The binder covered a sheet of beta strands and the adjoining loops on its target, a DUF2147 domain-containing protein from Pseudomonadota. This surface mixed tyrosines and small side chains with many arginines. Every structure and binding effect below came from a prediction model rather than a measurement, so each is at best a plausible estimate.

Target sequence: MIDCWTTTFAALGVAVMLVPMPAMSAEWTRDTRSGGQITRSVTKDGNIYSGQTTRVGPNGATYTSNSACRDGVVDRCGRSYSATGPDGRTYSGNTSTARGPHRVRSVGVHNGPGGKVGVVRRHWR

Starting design, an 87-residue helical minibinder: MDELIQELLNELKNEGSKEKVDEILKKIKKEKGLSLKEIIEQFESFISVFSNLIDPDEDDPEDPEVAFYLDLLNAVKMLKKYYGLNQ

Predicted starting complex, target first:
């Protein structure tokens, strides 16, 4: 009952009349034009959106990422990823994005088998 | 942190002079110990993995990972052009 706090407080009108809004979640899968596949799931809980993405390429490359965004006047998102090529080479990275009303900024760090590949700051308007 | 790589990618994206690119490459060699060939090899290695995962016709070019991939493609192209490494 604690996991769905609003259900209990509505017992006066009986639970049937006041159902708490659950966290929303969705998952979908689609094929890519190149012959691969993407699966993405998204969960919304209050002002936080969380996402998980898995991608498989036609040649066996794989990618996974996890992201979370907090909605606000400035939306703030973080994402981490791991990608592995068909020959086992692995890349990983972390990206932070702040989306304001007038500009978007991001900073990404990308790492590979020989160490850091790059740190990239981006700015859109 | 690795601001020299970002400086290189930006200069190549802006189609900067070979002389300016030379200056950046010298800084990278001095501070990181990486030669031009090692830089191209690192970029090509990333490109080869992500070329199996990114579809330029479908994927968002403003996604940070897609944008980085596209920056590396341009960088390899421009470095090979400036230094005569195209086949």
């Amino acid at each position: 009952m604690i996991d769905c706090w609003t259900t209990t407080f509505a017992a006066l009108g009986v639970a049937v009349m006041l159902v708490p809004m659950p966290a929303m979640s969705a998952e979908w899968t689609r094929d890519t034009r190149s012959g691969g596949q993407i699966t993405r799931s998204v969960t919304k809980d209050g002002n936080i959106y969380s996402g998980q993405t898995t991608r498989v390429g036609p040649n066996g490359a794989t990618y996974t990422s996890n992201s979370a965004c907090r909605d606000g006047v400035v939306d703030r998102c973080g994402r981490s990823y791991s990608a592995t090529g068909p020959d086992g080479r692995t890349y990983s990275g972390n990206t932070s994005t702040a989306r304001g009303p007038h500009r978007v900024r991001s900073v990404g760090v990308h790492n590979g088998p020989g160490g850091k590949v790059g740190v990239v700051r981006r700015h859109w308007r | 942190m690795d601001e020299l790589i970002q400086e290189l990618l930006n200069e190549l994206k802006n189609e900067g002079s070979k002389e300016k690119v030379d200056e950046i490459l010298k800084k990278i060699k001095k501070e990181k110990g990486l030669s031009l060939k090692e830089i191209i090899e690192q970029f090509e290695s990333f490109i080869s993995v992500f070329s199996n995962l990114i579809d330029p016709d479908e994927d968002d070019p403003e996604d940070p990972e897609v944008a980085f991939y596209l920056d590396l493609l341009n960088a390899v192209k421009m470095l090979k052009k400036y230094y005569g490494l195209n086949q």

Each variant carried one binder edit and was compared with the template, meaning the best design up to that point.

## Variant 1: position 3

With p.Glu3Gln, predicted affinity stayed level, and the starting design remained the template. Glu3, in the binder's N-terminal loop, only grazed target Arg121, and glutamine found no lasting partner, so there was apparently little to lose.

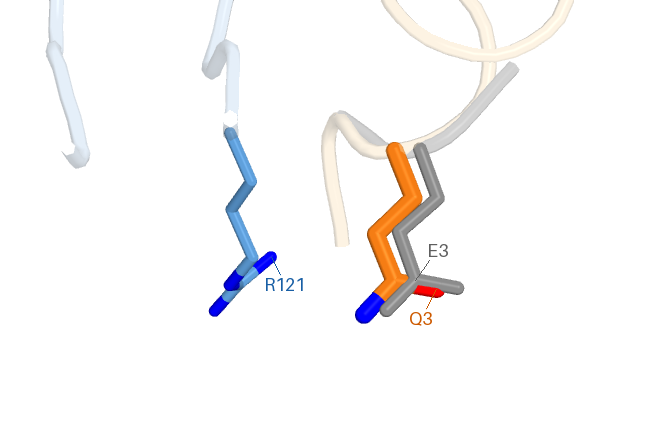
The edit p.Glu3Gln beside target Arg121, with the old side chain in gray, the new one in orange and the target's residues in blue. The close-ups each come from a single predicted structure, whose polar contacts are dashed; the text follows the consensus of the predictions, so the two can differ.

## Variant 2: position 45

The predicted effect of p.Ser45Asp was strongly negative, and the edit was dropped. Ser45, on binder helix 3, hydrogen-bonded to target Arg89 and Tyr91. Aspartate replaced those bonds with packing and a salt bridge to Arg89, while binder Asn52 lost its hydrogen bond to target Asn59. On this template, the charge pair seemed a poor substitute.

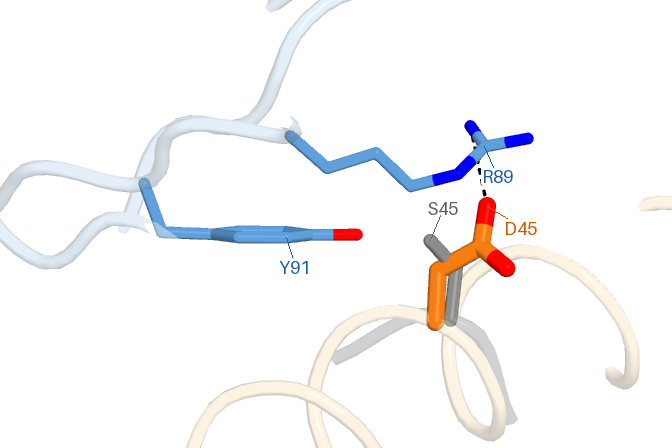
The edit p.Ser45Asp with target Arg89 and Tyr91.

## Variant 3: position 63

Predicted affinity fell sharply with p.Asp63Ala, which was discarded. Asp63, in the binder loop before helix 4, had formed a salt bridge with target Arg79. With alanine there, the model could not place the binder reliably, suggesting that this charge pair helped anchor it.

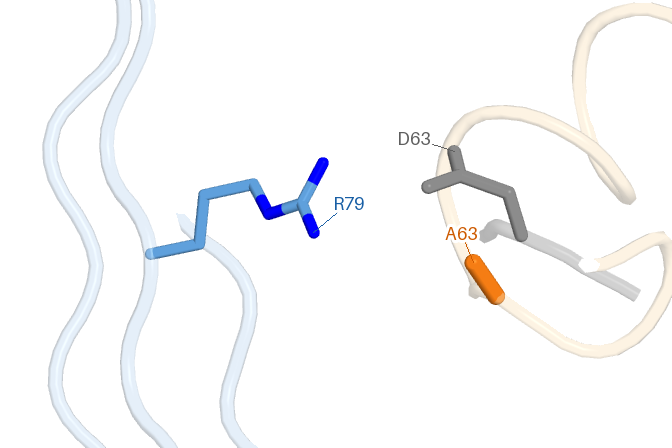
The edit p.Asp63Ala near target Arg79.

## Variant 4: position 49

By the model, p.Val49Glu made the design far less likely to bind, so the template stood. Val49 on binder helix 3 had rested against target Gly85, Arg89 and Tyr91. The glutamate variant gave no trustworthy arrangement of the complex, probably because a longer, charged side chain was costly to bury, even beside an arginine.

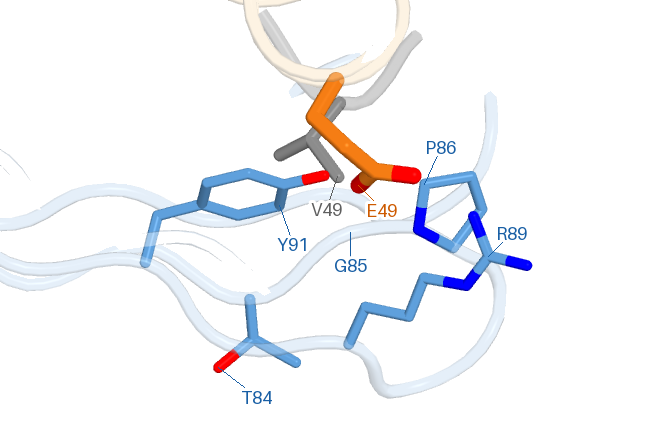
The edit p.Val49Glu among target Gly85, Arg89 and Tyr91.

## Variant 5: position 45

The p.Ser45Gln variant underperformed in silico and was set aside. Glutamine lay against target Arg89 without reproducing serine's hydrogen bonds. Binder Phe46 and Ser48 also lost theirs, to target Tyr91 and Arg89 respectively, so the longer side chain may have disturbed the local polar network.

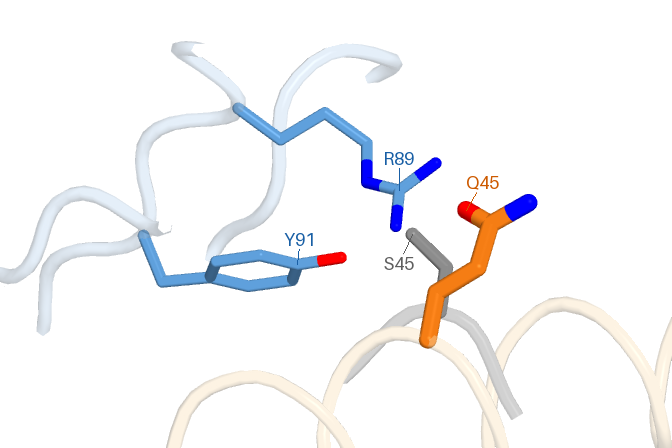
The edit p.Ser45Gln with target Arg89 and Tyr91.

## Variant 6: position 53

Predicted affinity rose with p.Leu53Phe, and this variant became the template. Leu53 on binder helix 3 had contacted target Ala61, Thr62 and Tyr63, with a backbone hydrogen bond to target Arg55. Phenylalanine kept all of that and also packed against Arg55, plausibly because a flat ring suits arginine's planar, charged end.

Contacts changed elsewhere too and may have contributed. Binder Asp55 and Glu62 gained salt bridges to target Arg33 and Arg99 respectively, while binder Asp59 lost its bridge to target Arg55.

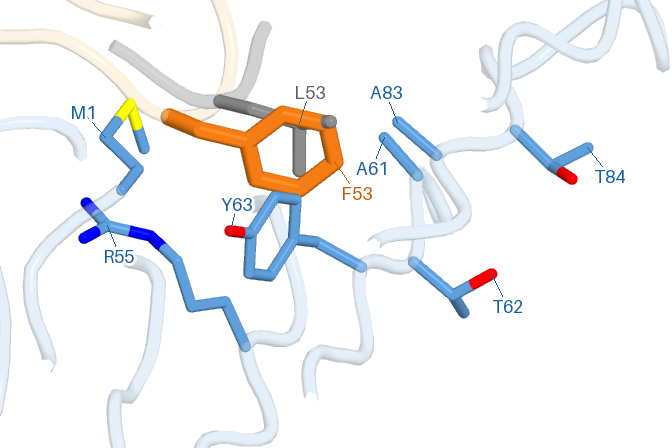
The edit p.Leu53Phe with target Arg55, Ala61, Thr62 and Tyr63.

## Variant 7: position 46

The edit p.Phe46Leu had a large negative predicted effect and was not kept. Phe46 on binder helix 3 had leaned on target Tyr91 and hydrogen-bonded to it through the backbone. Leucine touched target Val117 instead. Hydrophobicity alone seemed insufficient where an aromatic ring had met the tyrosine.

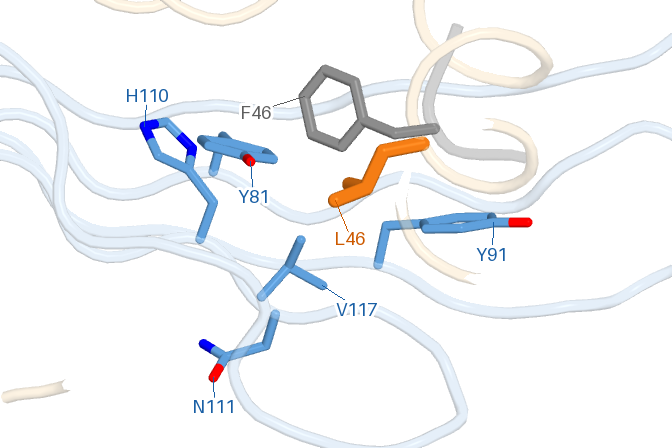
The edit p.Phe46Leu with target Tyr81, Tyr91 and Val117.

## Variant 8: position 62

In silico, p.Glu62Val roughly matched the template, which stayed in place. Glu62, in a binder loop, had paired with target Arg99 and lain against target Trp124. Valine retained only the tryptophan contact, so the salt bridge appeared dispensable.

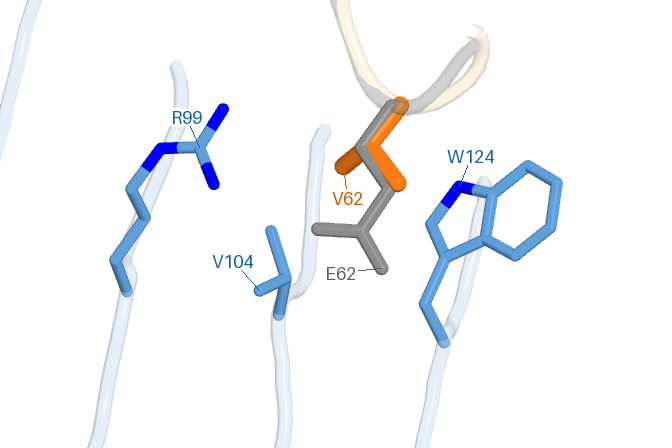
The edit p.Glu62Val near target Arg99 and Trp124.

## Variant 9: position 63

With p.Asp63Trp, predicted affinity fell steeply, and the edit was rejected. Tryptophan spread over target Arg40, Thr53 and Arg79 but could not form aspartate's salt bridge to Arg79. New bridges from binder Glu58 and Asp59 did not compensate. Since small and large uncharged replacements both fared badly, the negative charge was probably what mattered.

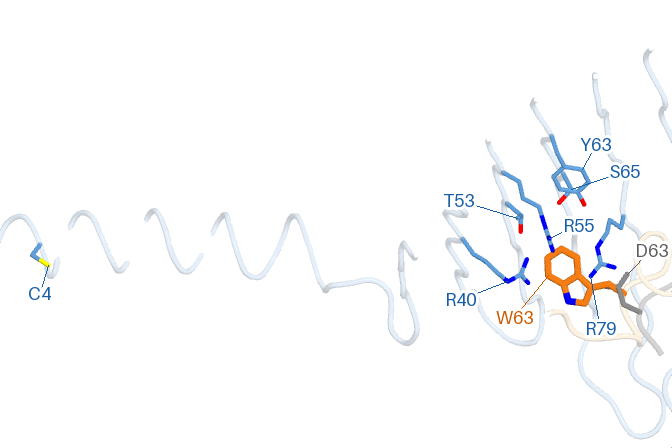
The edit p.Asp63Trp among target Arg40, Thr53 and Arg79.

## Variant 10: position 62

The charge reversal p.Glu62Lys had no clear predicted effect and was not carried forward. Like valine, lysine gave up the bridge to target Arg99 while staying against target Trp124, further evidence that charge mattered little here.

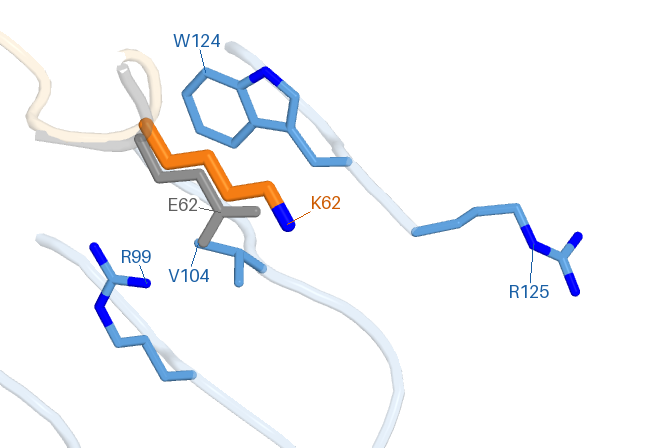
The edit p.Glu62Lys near target Arg99 and Trp124.

## Variant 11: position 46

The p.Phe46Tyr variant outperformed the template in silico and replaced it, carrying p.Leu53Phe along. Tyrosine preserved the packing and backbone hydrogen bond with target Tyr91 and added a hydrogen bond to target Tyr81. The likely advantage was keeping the ring that leucine lacked while offering a hydroxyl to a nearby polar partner.

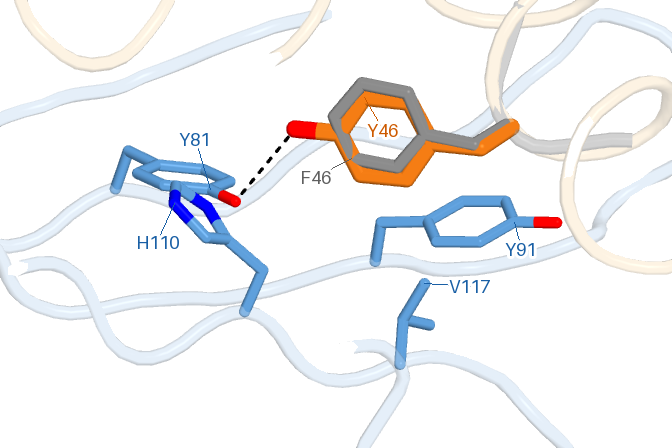
The edit p.Phe46Tyr with target Tyr81 and Tyr91.

## Variant 12: position 68

The model rated p.Phe68Leu less likely to bind, so phenylalanine stayed. Phe68 on binder helix 4 had spanned target His110, Val117 and Val120. Leucine no longer reached Val117, and binder Tyr46 lost its hydrogen bond to target Tyr81. The larger ring may have both filled this patch and steadied Tyr46.

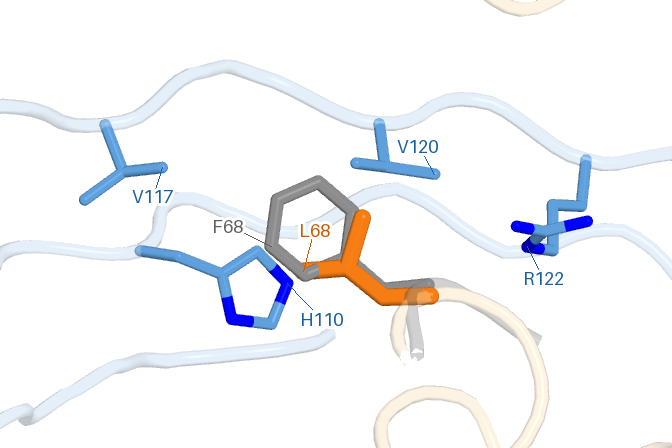
The edit p.Phe68Leu with target His110, Val117 and Val120.

## Variant 13: position 74

For p.Asn74Lys, the predicted effect was negative, and the template was retained. Neither side chain at this helix 4 position made a lasting contact with the target, so direct contacts did not explain the result. Binder helix 1 did rearrange its contacts, with its Lys13 coming near the similarly charged target Arg121.

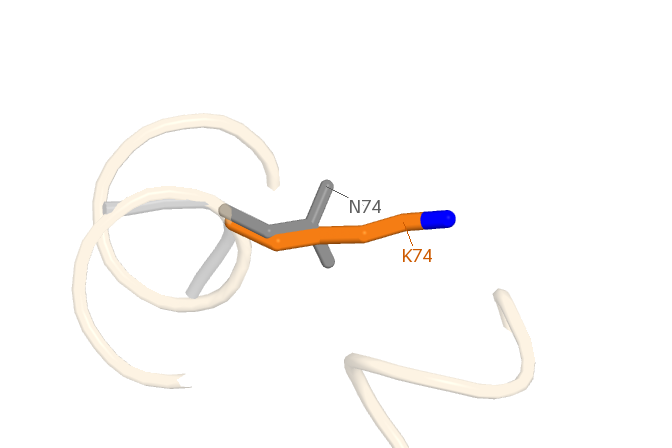
The edit p.Asn74Lys, with no target residue near enough to draw.

## Variant 14: position 42

Predicted affinity hardly moved with p.Gln42Leu, which was not adopted. Gln42 on binder helix 3 had no regular partner, whereas leucine reached target Gly114, Gly115 and Val117. However, the binder shifted, and its Glu3 and Gln6 lost polar contacts that this template made with target Arg121. The gains and losses may have cancelled.

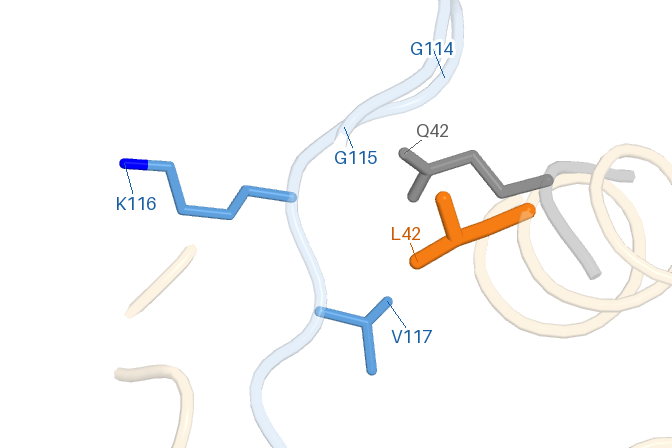
The edit p.Gln42Leu beside target Gly114, Gly115 and Val117.

## Variant 15: position 57

The edit p.Asp57Glu was neutral in silico and left the template unchanged. Asp57, in a binder loop, had not engaged the target consistently, while the longer glutamate formed a salt bridge with target Arg33. That arginine already had acidic partners in binder Asp55 and Glu58, so another perhaps added little.

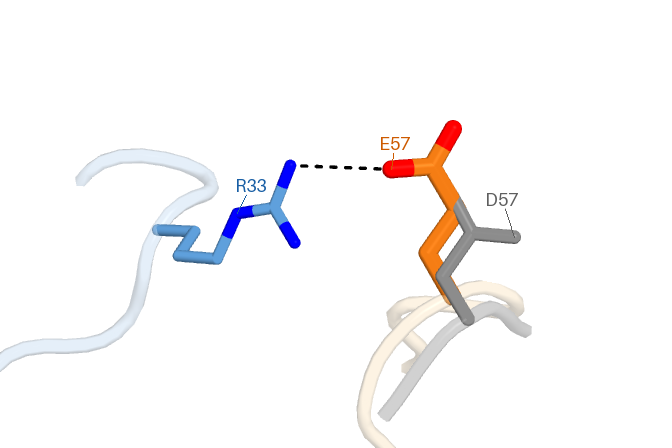
The edit p.Asp57Glu near target Arg33.

## Variant 16: position 48

Predicted affinity fell with p.Ser48Thr, and serine was kept. Ser48 on binder helix 3 had only brushed target Arg89, and threonine held no persistent contact. The binder moved, and its Glu3, Ile5 and Gln6 lost or exchanged target contacts. Threonine's branched side chain may have suited the helix less well, though the local contacts offered no clear cause.

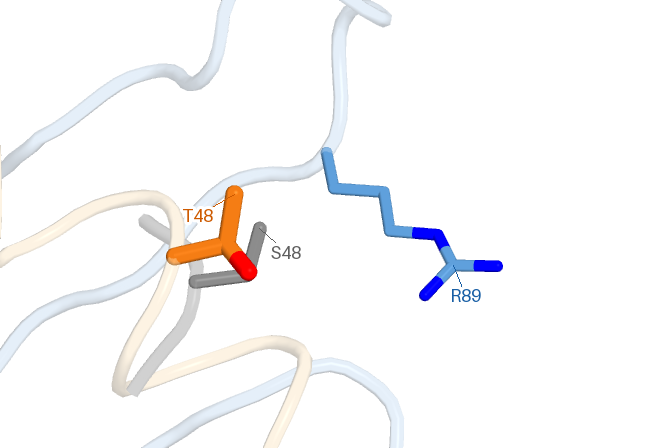
The edit p.Ser48Thr near target Arg89.

## Variant 17: position 45

Tried again, now on the p.Phe46Tyr + p.Leu53Phe template, p.Ser45Asp left predicted affinity about the same and was not taken up. Aspartate again traded serine's hydrogen bonds for a salt bridge to target Arg89. Binder Tyr46 lost its backbone bond to target Tyr91, but it and binder Gln42 gained contact with target Val117. The newer template may have cushioned an edit that had been very costly before, although no variant separated the roles of its two edits in this.

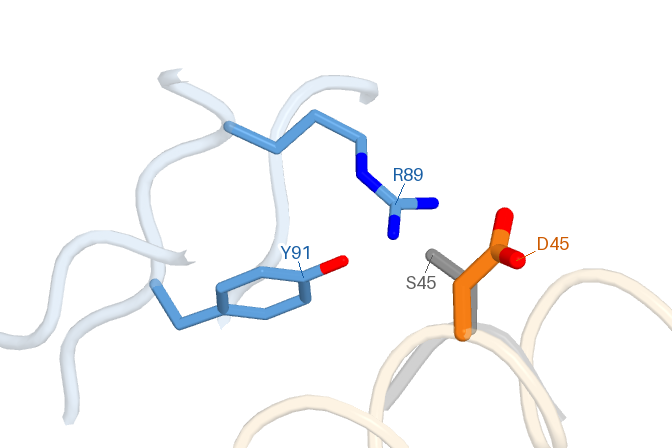
The edit p.Ser45Asp with target Arg89 and Tyr91.

## Variant 18: position 71

The p.Asp71Met variant underperformed the template in silico and went no further. Asp71 on binder helix 4 had formed a salt bridge with target Arg122. Methionine settled against target Val120 instead, and the binder shifted. The added hydrophobic contact apparently could not replace the charge pair.

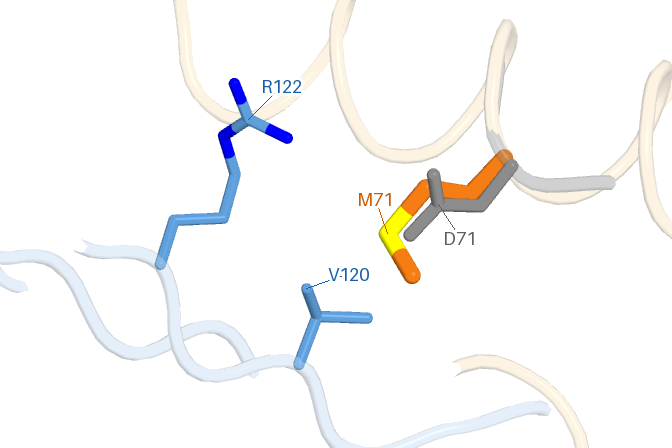
The edit p.Asp71Met with target Val120 and Arg122.

## Variant 19: position 71

By the model, p.Asp71Glu made binding less likely, and aspartate was retained. Glutamate kept the charge but paired with target Arg121 instead of Arg122. Binder Glu3 lost its own bridge to Arg121, and binder Phe68 lost touch with target Val117. Taken with the methionine result, this suggested that length mattered here as well as charge.

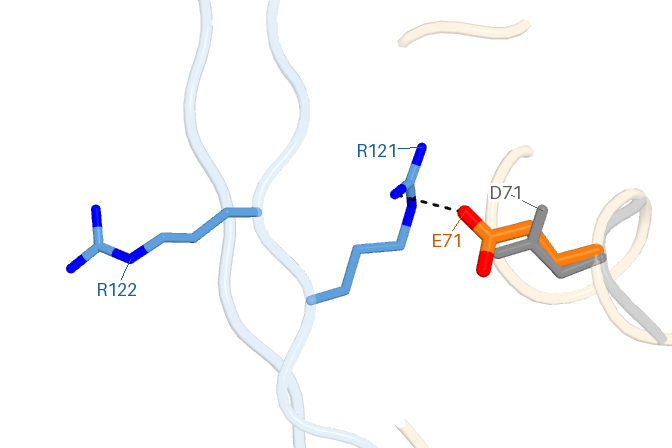
The edit p.Asp71Glu with target Arg121 and Arg122.

## What the predictions favored

The best design overall was p.Phe46Tyr + p.Leu53Phe, from variant 11. It outperformed the starting design in silico, and its interface was predicted with confidence.

Final sequence: MDELIQELLNELKNEGSKEKVDEILKKIKKEKGLSLKEIIEQFESYISVFSNFIDPDEDDPEDPEVAFYLDLLNAVKMLKKYYGLNQ

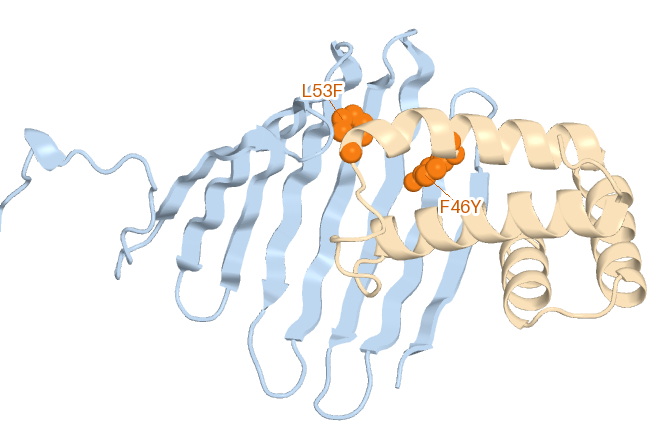
The whole final complex, with the target in pale blue, the binder in pale orange and the side chains from p.Phe46Tyr + p.Leu53Phe as orange spheres.

The predictions favored an aromatic core on the binder: Tyr46 against target Tyr81 and Tyr91, Phe53 against target Arg55 and Tyr63, and Phe68 across target His110, Val117 and Val120. Leucine did worse at each of these positions. Beside that core, the model preferred a compact hydrophobic valine at binder position 49 and small serines at 45 and 48, although aspartate at 45 was tolerated on the later template.

Charge appeared to help at particular sites, with binder Asp63 facing target Arg79 and binder Asp71 facing target Arg122. Binder position 62 accepted acidic, neutral or basic side chains, and an extra salt bridge from position 57 brought no predicted gain. The changes to avoid, by these predictions, were replacing the core rings with leucine, putting glutamate at 49, glutamine at 45, threonine at 48 or lysine at 74, and giving up either anchoring aspartate, even for glutamate at 71.